The target is the cleavage inducing molecular chaperone Jiv domain-containing protein of Macrostomum lignano.

Target sequence: MAQLAADLQLAVHRLPCARCSGRHLWLPTDLSPQAARYCSACRVRHPAQDGDLWAESRLLGLRRVFLACQDGRVCQVNELARCQAELFAKLQPDCHRCQLRRAEAAPPYRFVYRK

Starting minibinder: NNYSYMSPEEIMELFKKGVKVIEKIKAKGMSQEKAEELKRDFELLFAENGVEPKIAKLMIEYLELIMQ

Folding the sequences together gives this model.
Amino acid sequence: MAQLAADLQLAVHRLPCARCSGRHLWLPTDLSPQAARYCSACRVRHPAQDGDLWAESRLLGLRRVFLACQDGRVCQVNELARCQAELFAKLQPDCHRCQLRRAEAAPPYRFVYRK
Amino acid sequence: NNYSYMSPEEIMELFKKGVKVIEKIKAKGMSQEKAEELKRDFELLFAENGVEPKIAKLMIEYLELIMQ
């Protein structure tokens, strides 16, 4: 029973992918949009706007995490980032500038680099 | 590679790197809150790299022991 409920909860957080026609997990985090994007130069978490996507380095560089701010929530999107690796691999982790944004209001989302 | 499945050798190397990360962080002081953060990050790291759940659980238990 507990495993089935957990599986159903994860299924509702899967959103369609514009590239592969499958769905990827947008894993909720405890981060607040007001203090979301870690910046190693400033050593603080800067605010994230709806539609922002960015990268962070974890475990002293052993793990790269990709994050997105959507509807006032910050989610980890590492599955999406693996599927769209060419787009996400160029993101510098822990960067002051937010380099990537959502270009569309509804799923399946497309993403573009900020100018 | 790290595509969706790693060789046993690659998995073991990833685990050894994880042990070193914990040793470095522990040398600077380890709070209970930090230990829980590290545990969650390692769980996701192993899952993302395709480590079999039973193996990942054993690796996490070992890492928790060295976090103390």

Nothing here is measured in a lab: every structure and every outcome is a computer prediction.

## Design 1

Q: What does K17->Y, in the binder's first helix, do?

A: Predicted affinity falls sharply. K17 lies against target L62, whereas the tyrosine variant cannot be placed reliably on the target. A rigid ring may fit poorly where a flexible chain rests. The starting design remains the current lead.

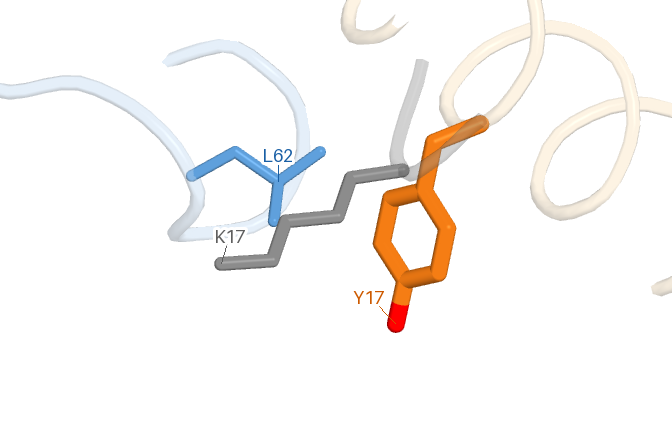
K17->Y beside target L62, with the old side chain gray, the new one orange and the target blue. Dashes in these pictures mark polar contacts in a single prediction; the text goes by what most predictions agree on, which may be fewer bonds.

## Design 2

Q: How do D41->N and E48->I, both in helix 2, fare together?

A: The design is a far poorer predicted binder. D41 forms salt bridges with target R58 and R63, while E48 pairs with R63 and hydrogen-bonds to target N78. Without these acids, no dependable binding arrangement emerges. Lost charge pairing is a likely cause, though neither substitution is tested alone.

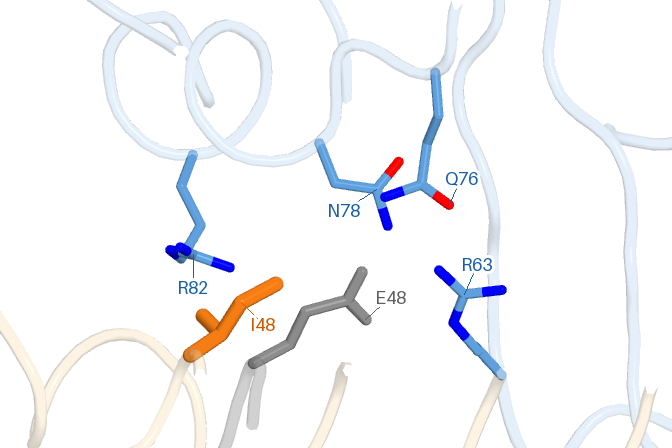
E48->I overlaid on the earlier pose, near target R63, Q76, N78 and R82.

## Design 3

Q: What follows from G18->S in helix 1?

A: Predicted affinity rises, and this becomes the current lead. Glycine and serine both merely graze target L62, so their contacts do not explain the gain. Serine may steady the helix by restricting backbone flexibility.

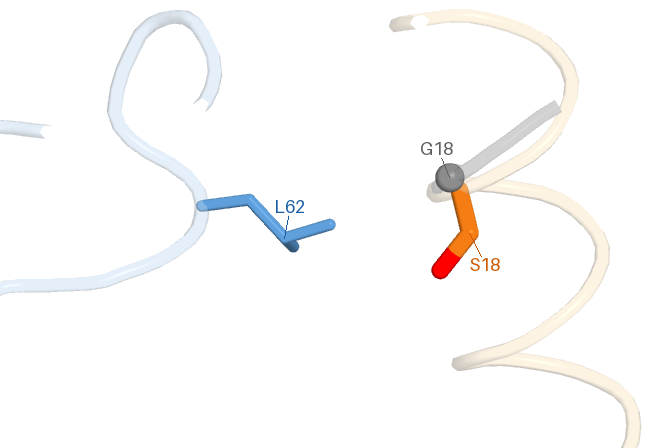
G18->S beside target L62.

## Design 4

Q: What is the effect of L45->Q in helix 2?

A: It is computed to be strongly unfavorable. L45 nestles against target L59, L62 and R63. Glutamine hydrogen-bonds to R63 and the L62 backbone but keeps only the R63 packing. Binder E48 gains a hydrogen bond to target Q76, while binder L44 loses its hold on R63. The new polar bonds apparently cannot repay the lost hydrophobic contact.

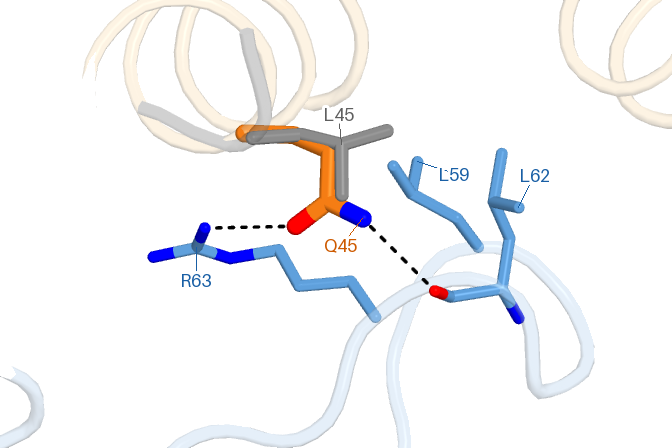
L45->Q among target L59, L62 and R63.

## Design 5

Q: How does L44->I, in helix 2, compare with the current lead?

A: It is predicted to bind much worse. L44 rests against target L27 and R63, but isoleucine keeps only R63. Binder D41 also loses its salt bridge to target R58, and binder L14 and E48 stop packing against target L62 and N78, respectively. Branching nearer the backbone may disturb the surrounding fit.

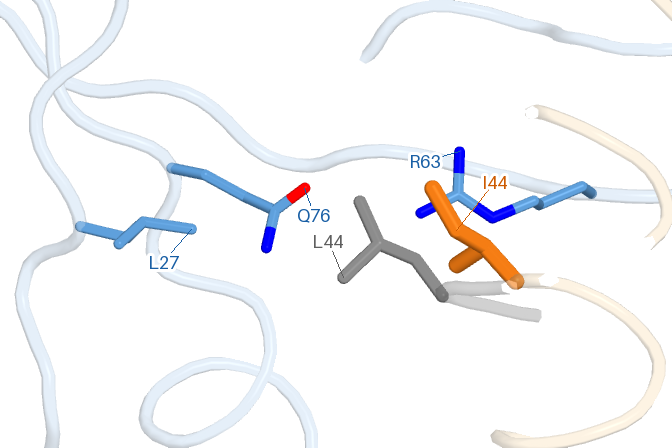
L44->I with target L27, R63 and Q76.

## Design 6

Q: What happens with E48->R?

A: Predicted affinity drops steeply. E48 has a salt bridge to target R63 and a hydrogen bond to target N78; with arginine, the complex is too uncertain to interpret. A positive charge facing R63 probably turns attraction into repulsion.

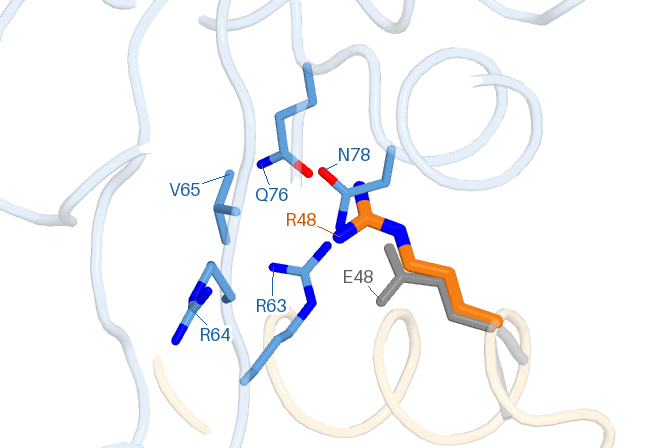
E48->R overlaid on the earlier pose, near target R63, Q76 and N78.

## Design 7

Q: What comes of combining S18->L and D41->T?

A: The pair is computed to be highly unfavorable. S18 only brushes target L62, while D41 bridges target R58 and R63. The variant finds no trustworthy placement. Threonine cannot supply the negative charge, and leucine may crowd position 18, but their effects cannot be separated.

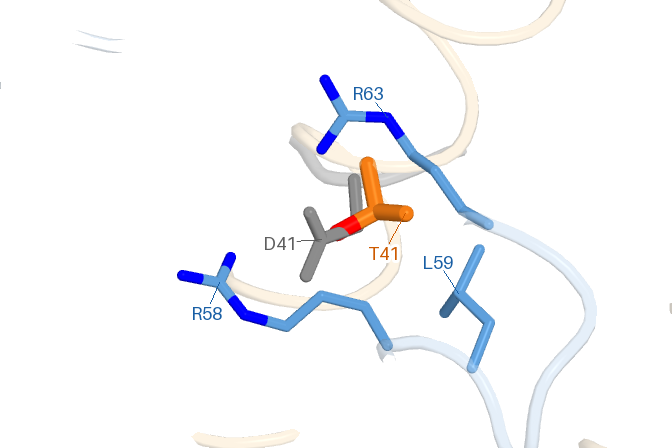
D41->T overlaid on the earlier pose, with target R58, L59 and R63.

## Design 8

Q: How does the binder respond to V21->F in helix 1?

A: It becomes a far poorer predicted binder. V21 sits against target L59, L60 and L62, and with phenylalanine no reliable complex is modelled. This leucine cluster suits a hydrophobic partner, but seemingly lacks room for a large ring.

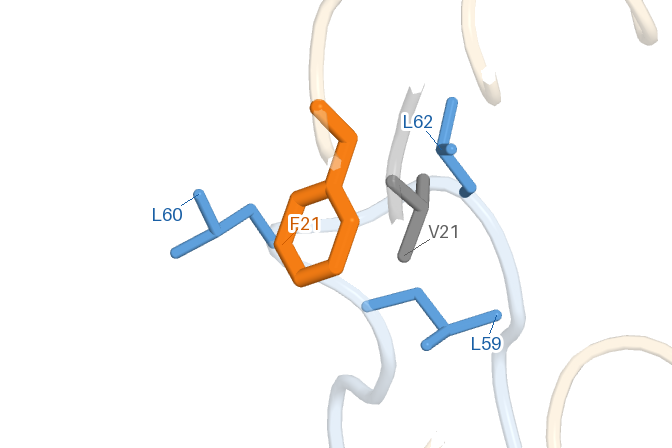
V21->F facing target L59, L60 and L62.

## Design 9

Q: What do L38->I and D41->E, both in helix 2, do together?

A: The design is predicted to bind better and becomes the current lead, retaining S18. Position 38 still only skims target L59. Like aspartate, E41 lies against target R58 and L59 and forms salt bridges with R58 and R63. Binder L14 and L45 lose packing against target L62 and L59, respectively, so the contacts offer no clear explanation. Glutamate's longer reach may improve the charge pairing, but neither substitution can take sole credit.

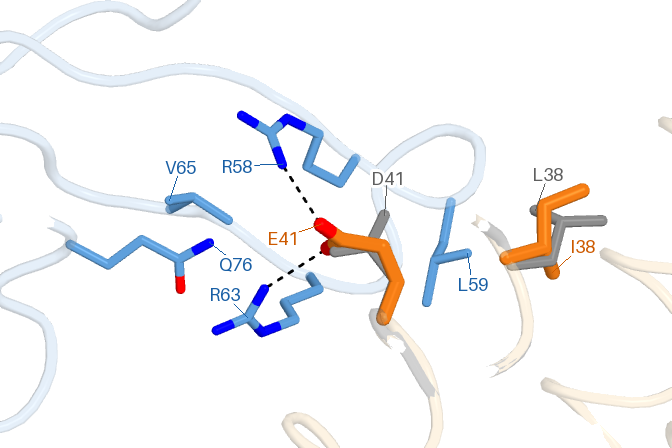
D41->E and L38->I near target R58, L59 and R63.

## Design 10

Q: Where do I38->V and F42->Y, in helix 2, take predicted affinity?

A: It falls a long way. Position 38 stays in marginal contact with target L59. Y42 keeps phenylalanine's packing against L59 and adds target L62, while binder L44 loses target L27. The added hydroxyl may be unwelcome among leucines, or the smaller valine may give less support.

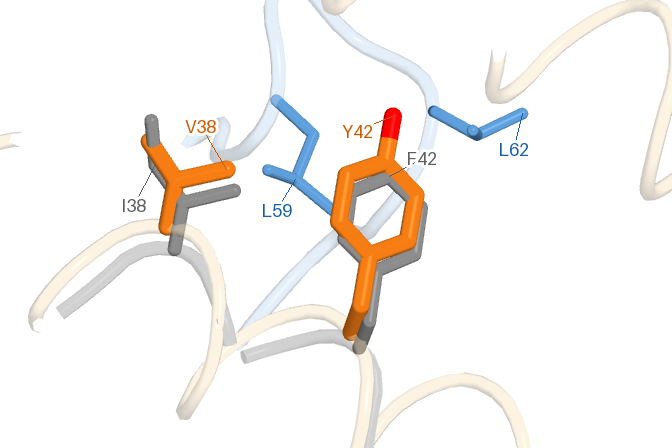
F42->Y and I38->V with target L59 and L62.

## Design 11

Q: What is the result of E41->L with L45->I?

A: Predicted binding is much weaker. In the current lead, E41 pairs with target R58 and R63, and L45 presses against target L62 and R63. The variant has no well-defined position on the target. Leucine cannot form salt bridges, and isoleucine's different shape may add to the cost.

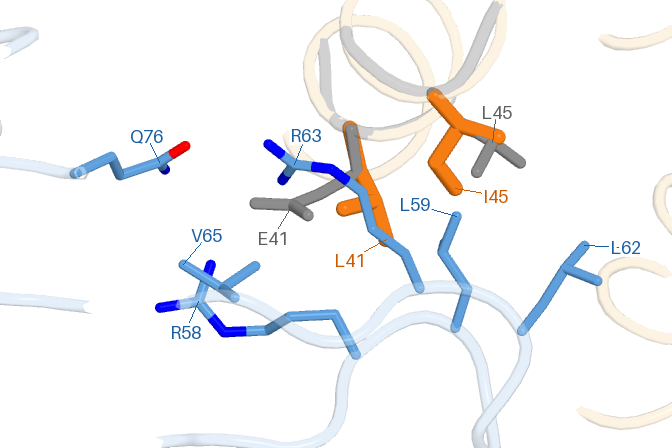
E41->L and L45->I overlaid on the earlier pose, near target R58, L59, L62 and R63.

## Design 12

Q: What does L44->I do now that the current lead carries I38 and E41?

A: It is again computed to be strongly unfavorable. Isoleucine keeps target R63 but gives up target L27. Binder E48 also loses its packing against target N78 and a backbone hydrogen bond with target R82. The same result in two backgrounds suggests that leucine's shape matters, beyond its hydrophobicity.

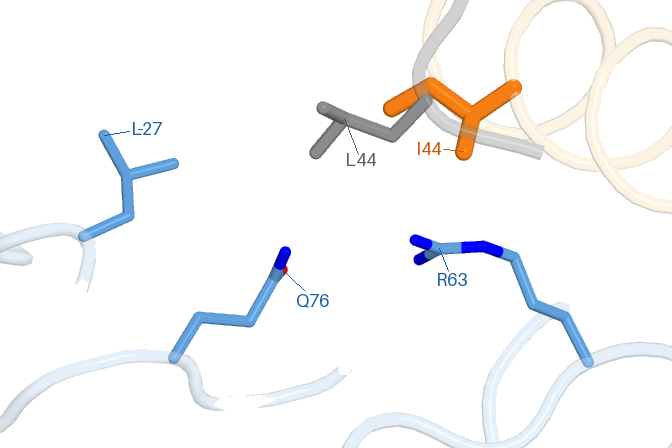
L44->I beside target L27, R63 and Q76.

## Design 13

Q: How does I25->K in helix 1 fare alongside L44->V?

A: The design is predicted to bind far worse. I25 leans on target L60, whereas lysine has no consistent partner. V44 loses leucine's packing against target L27 and R63, only grazing L27 and Q76. The binder shifts: its Y5 meets target R63, N78 and E79, while its K17, V21 and K24 lose target L62, L59 and L60, respectively. The new contacts seem a poor trade for helix 1's grip on the leucines.

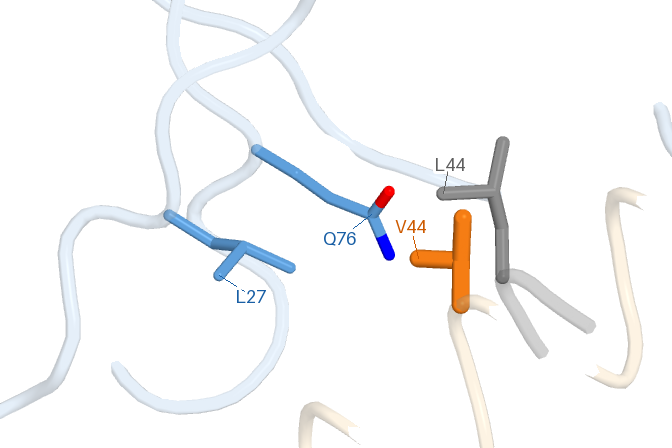
L44->V near target L27 and Q76, with the old binder overlaid on the new pose.

## Design 14

Q: What happens when E41->L is paired with F42->L?

A: Predicted affinity declines steeply. E41 normally engages target R58 and R63, and F42 rests on target L59; with two leucines, the binder's placement is uncertain. The missing charge is a plausible cause, though losing the ring may also matter.

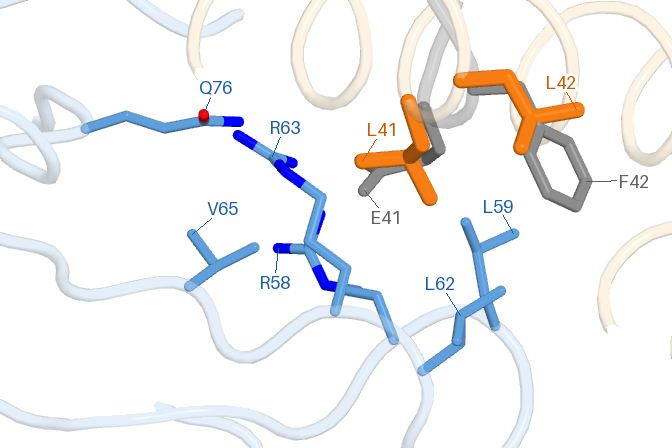
E41->L and F42->L overlaid on the earlier pose, near target R58, L59, L62 and R63.

## Design 15

Q: What does E41->R do on its own?

A: It makes a much poorer predicted binder. The acid that bridges target R58 and R63 becomes another positive charge, and no credible complex results. Repulsion is the natural inference, consistent with the preference for an acid across the variants at position 41.

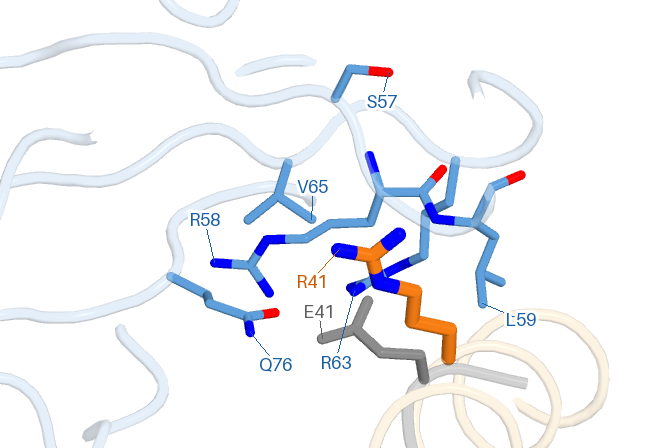
E41->R overlaid on the earlier pose, near target R58, L59 and R63.

## Design 16

Q: How do L44->F and E48->L compare with the current lead?

A: Together they are computed to be very unfavorable. L44 contacts target L27 and R63, while E48 makes polar links to target R63, N78 and R82. The variant cannot be positioned with confidence. Losing the acid probably hurts, and the ring's share is unresolved.

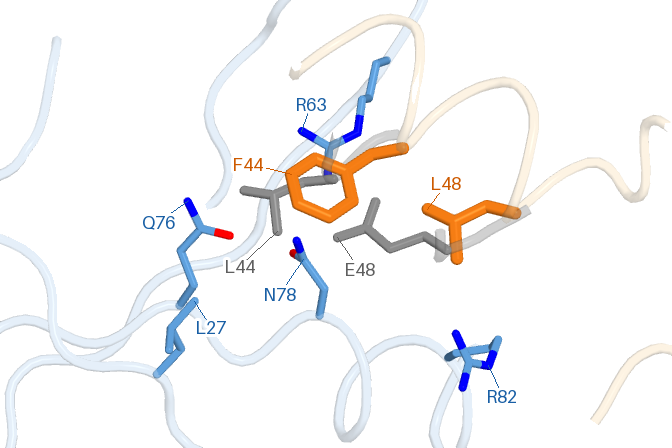
E48->L and L44->F with target L27, R63, N78 and R82.

## Design 17

Q: What about L44->F combined with L45->S?

A: This design is predicted to bind much worse. F44 preserves leucine's contacts with target L27 and R63. S45, however, only brushes R63, where leucine sits against both it and target L62. Binder E48 loses its packing with target N78 and its backbone hydrogen bond with target R82. As with glutamine, a polar residue at 45 looks costly, though F44 may contribute.

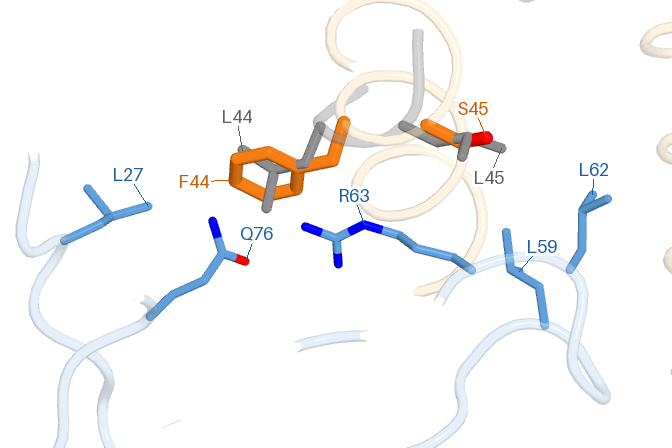
L44->F and L45->S among target L27, L59, L62 and R63.

## Design 18

Q: What is the outcome of V21->F plus L44->I?

A: Predicted affinity falls heavily. V21 fits against target L59, L60 and L62, and L44 against target L27 and R63, but the variant yields no reliable arrangement. Each substitution is computed to be unfavorable alone, and neither appears to rescue the other.

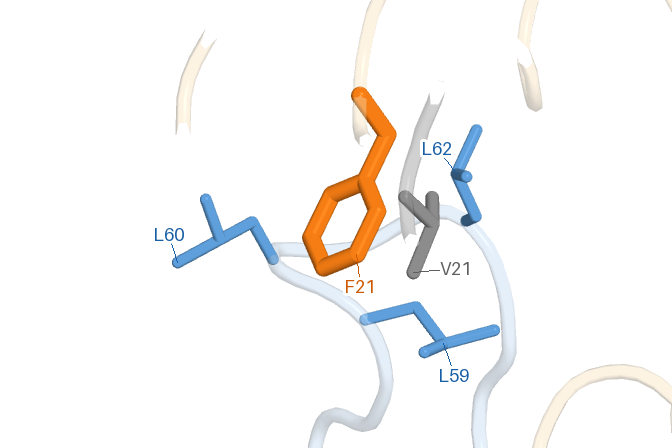
V21->F beside target L59, L60 and L62.

## Design 19

Q: What do I38->A and F42->Y do in combination?

A: They give a far poorer predicted binder. I38 lightly touches target L59 and F42 lies against it, while the variant's contacts are too uncertain to assign. Both designs with Y42 fare badly, but both also shrink residue 38, so the cause remains open.

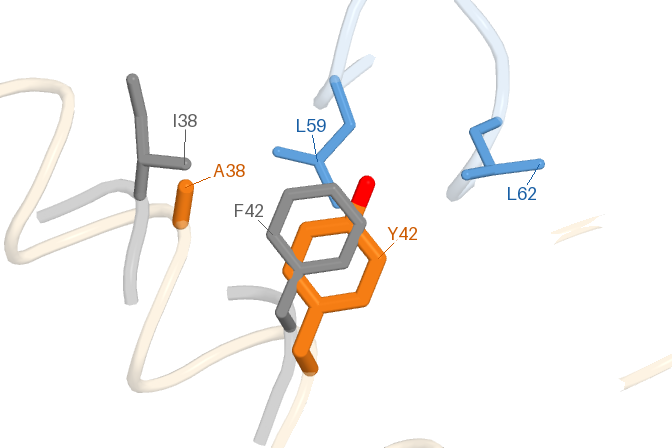
F42->Y and I38->A overlaid on the earlier pose, with target L59 and L62.

## What the predictions favor

Design 9 is the best overall. It carries G18->S, L38->I and D41->E, has a confidently modelled interface, and is predicted to bind far better than the starting design.

Final sequence: NNYSYMSPEEIMELFKKSVKVIEKIKAKGMSQEKAEEIKREFELLFAENGVEPKIAKLMIEYLELIMQ

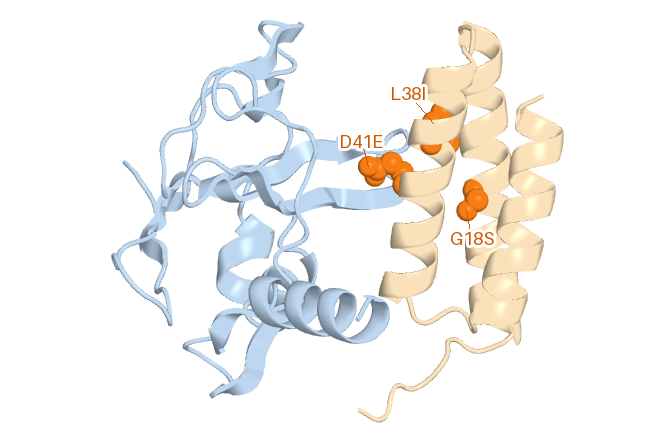
The final complex, with the target pale blue, the binder pale orange and the side chains from G18->S, L38->I and D41->E as orange spheres.

The predictions favor two acids on the binder's second helix: E41 pairing with target R58 and R63, and E48 engaging target R63, N78 and R82. Aspartate also makes the salt bridges at 41. Between the acids, leucine is preferred at 44, against target L27 and R63, and at 45, against target L62 and R63.

The target's loop leucines L59, L60 and L62 call for closely fitting nonpolar surface. The binder supplies it through compact V21, hydrophobic I25 and F42, and probably the carbon chains of K17 and K24. At the fringe, serine is favored over glycine at 18, while I38 is supported only together with E41.

The predictions argue against reversing either acid's charge, a bulky ring at 21, isoleucine at 44 and a polar residue at 45. Neutralizing the acids, placing lysine at 25 and replacing F42 are also disfavored, though each is seen only alongside another substitution. Added hydrogen bonds or contacts do not by themselves ensure higher predicted affinity.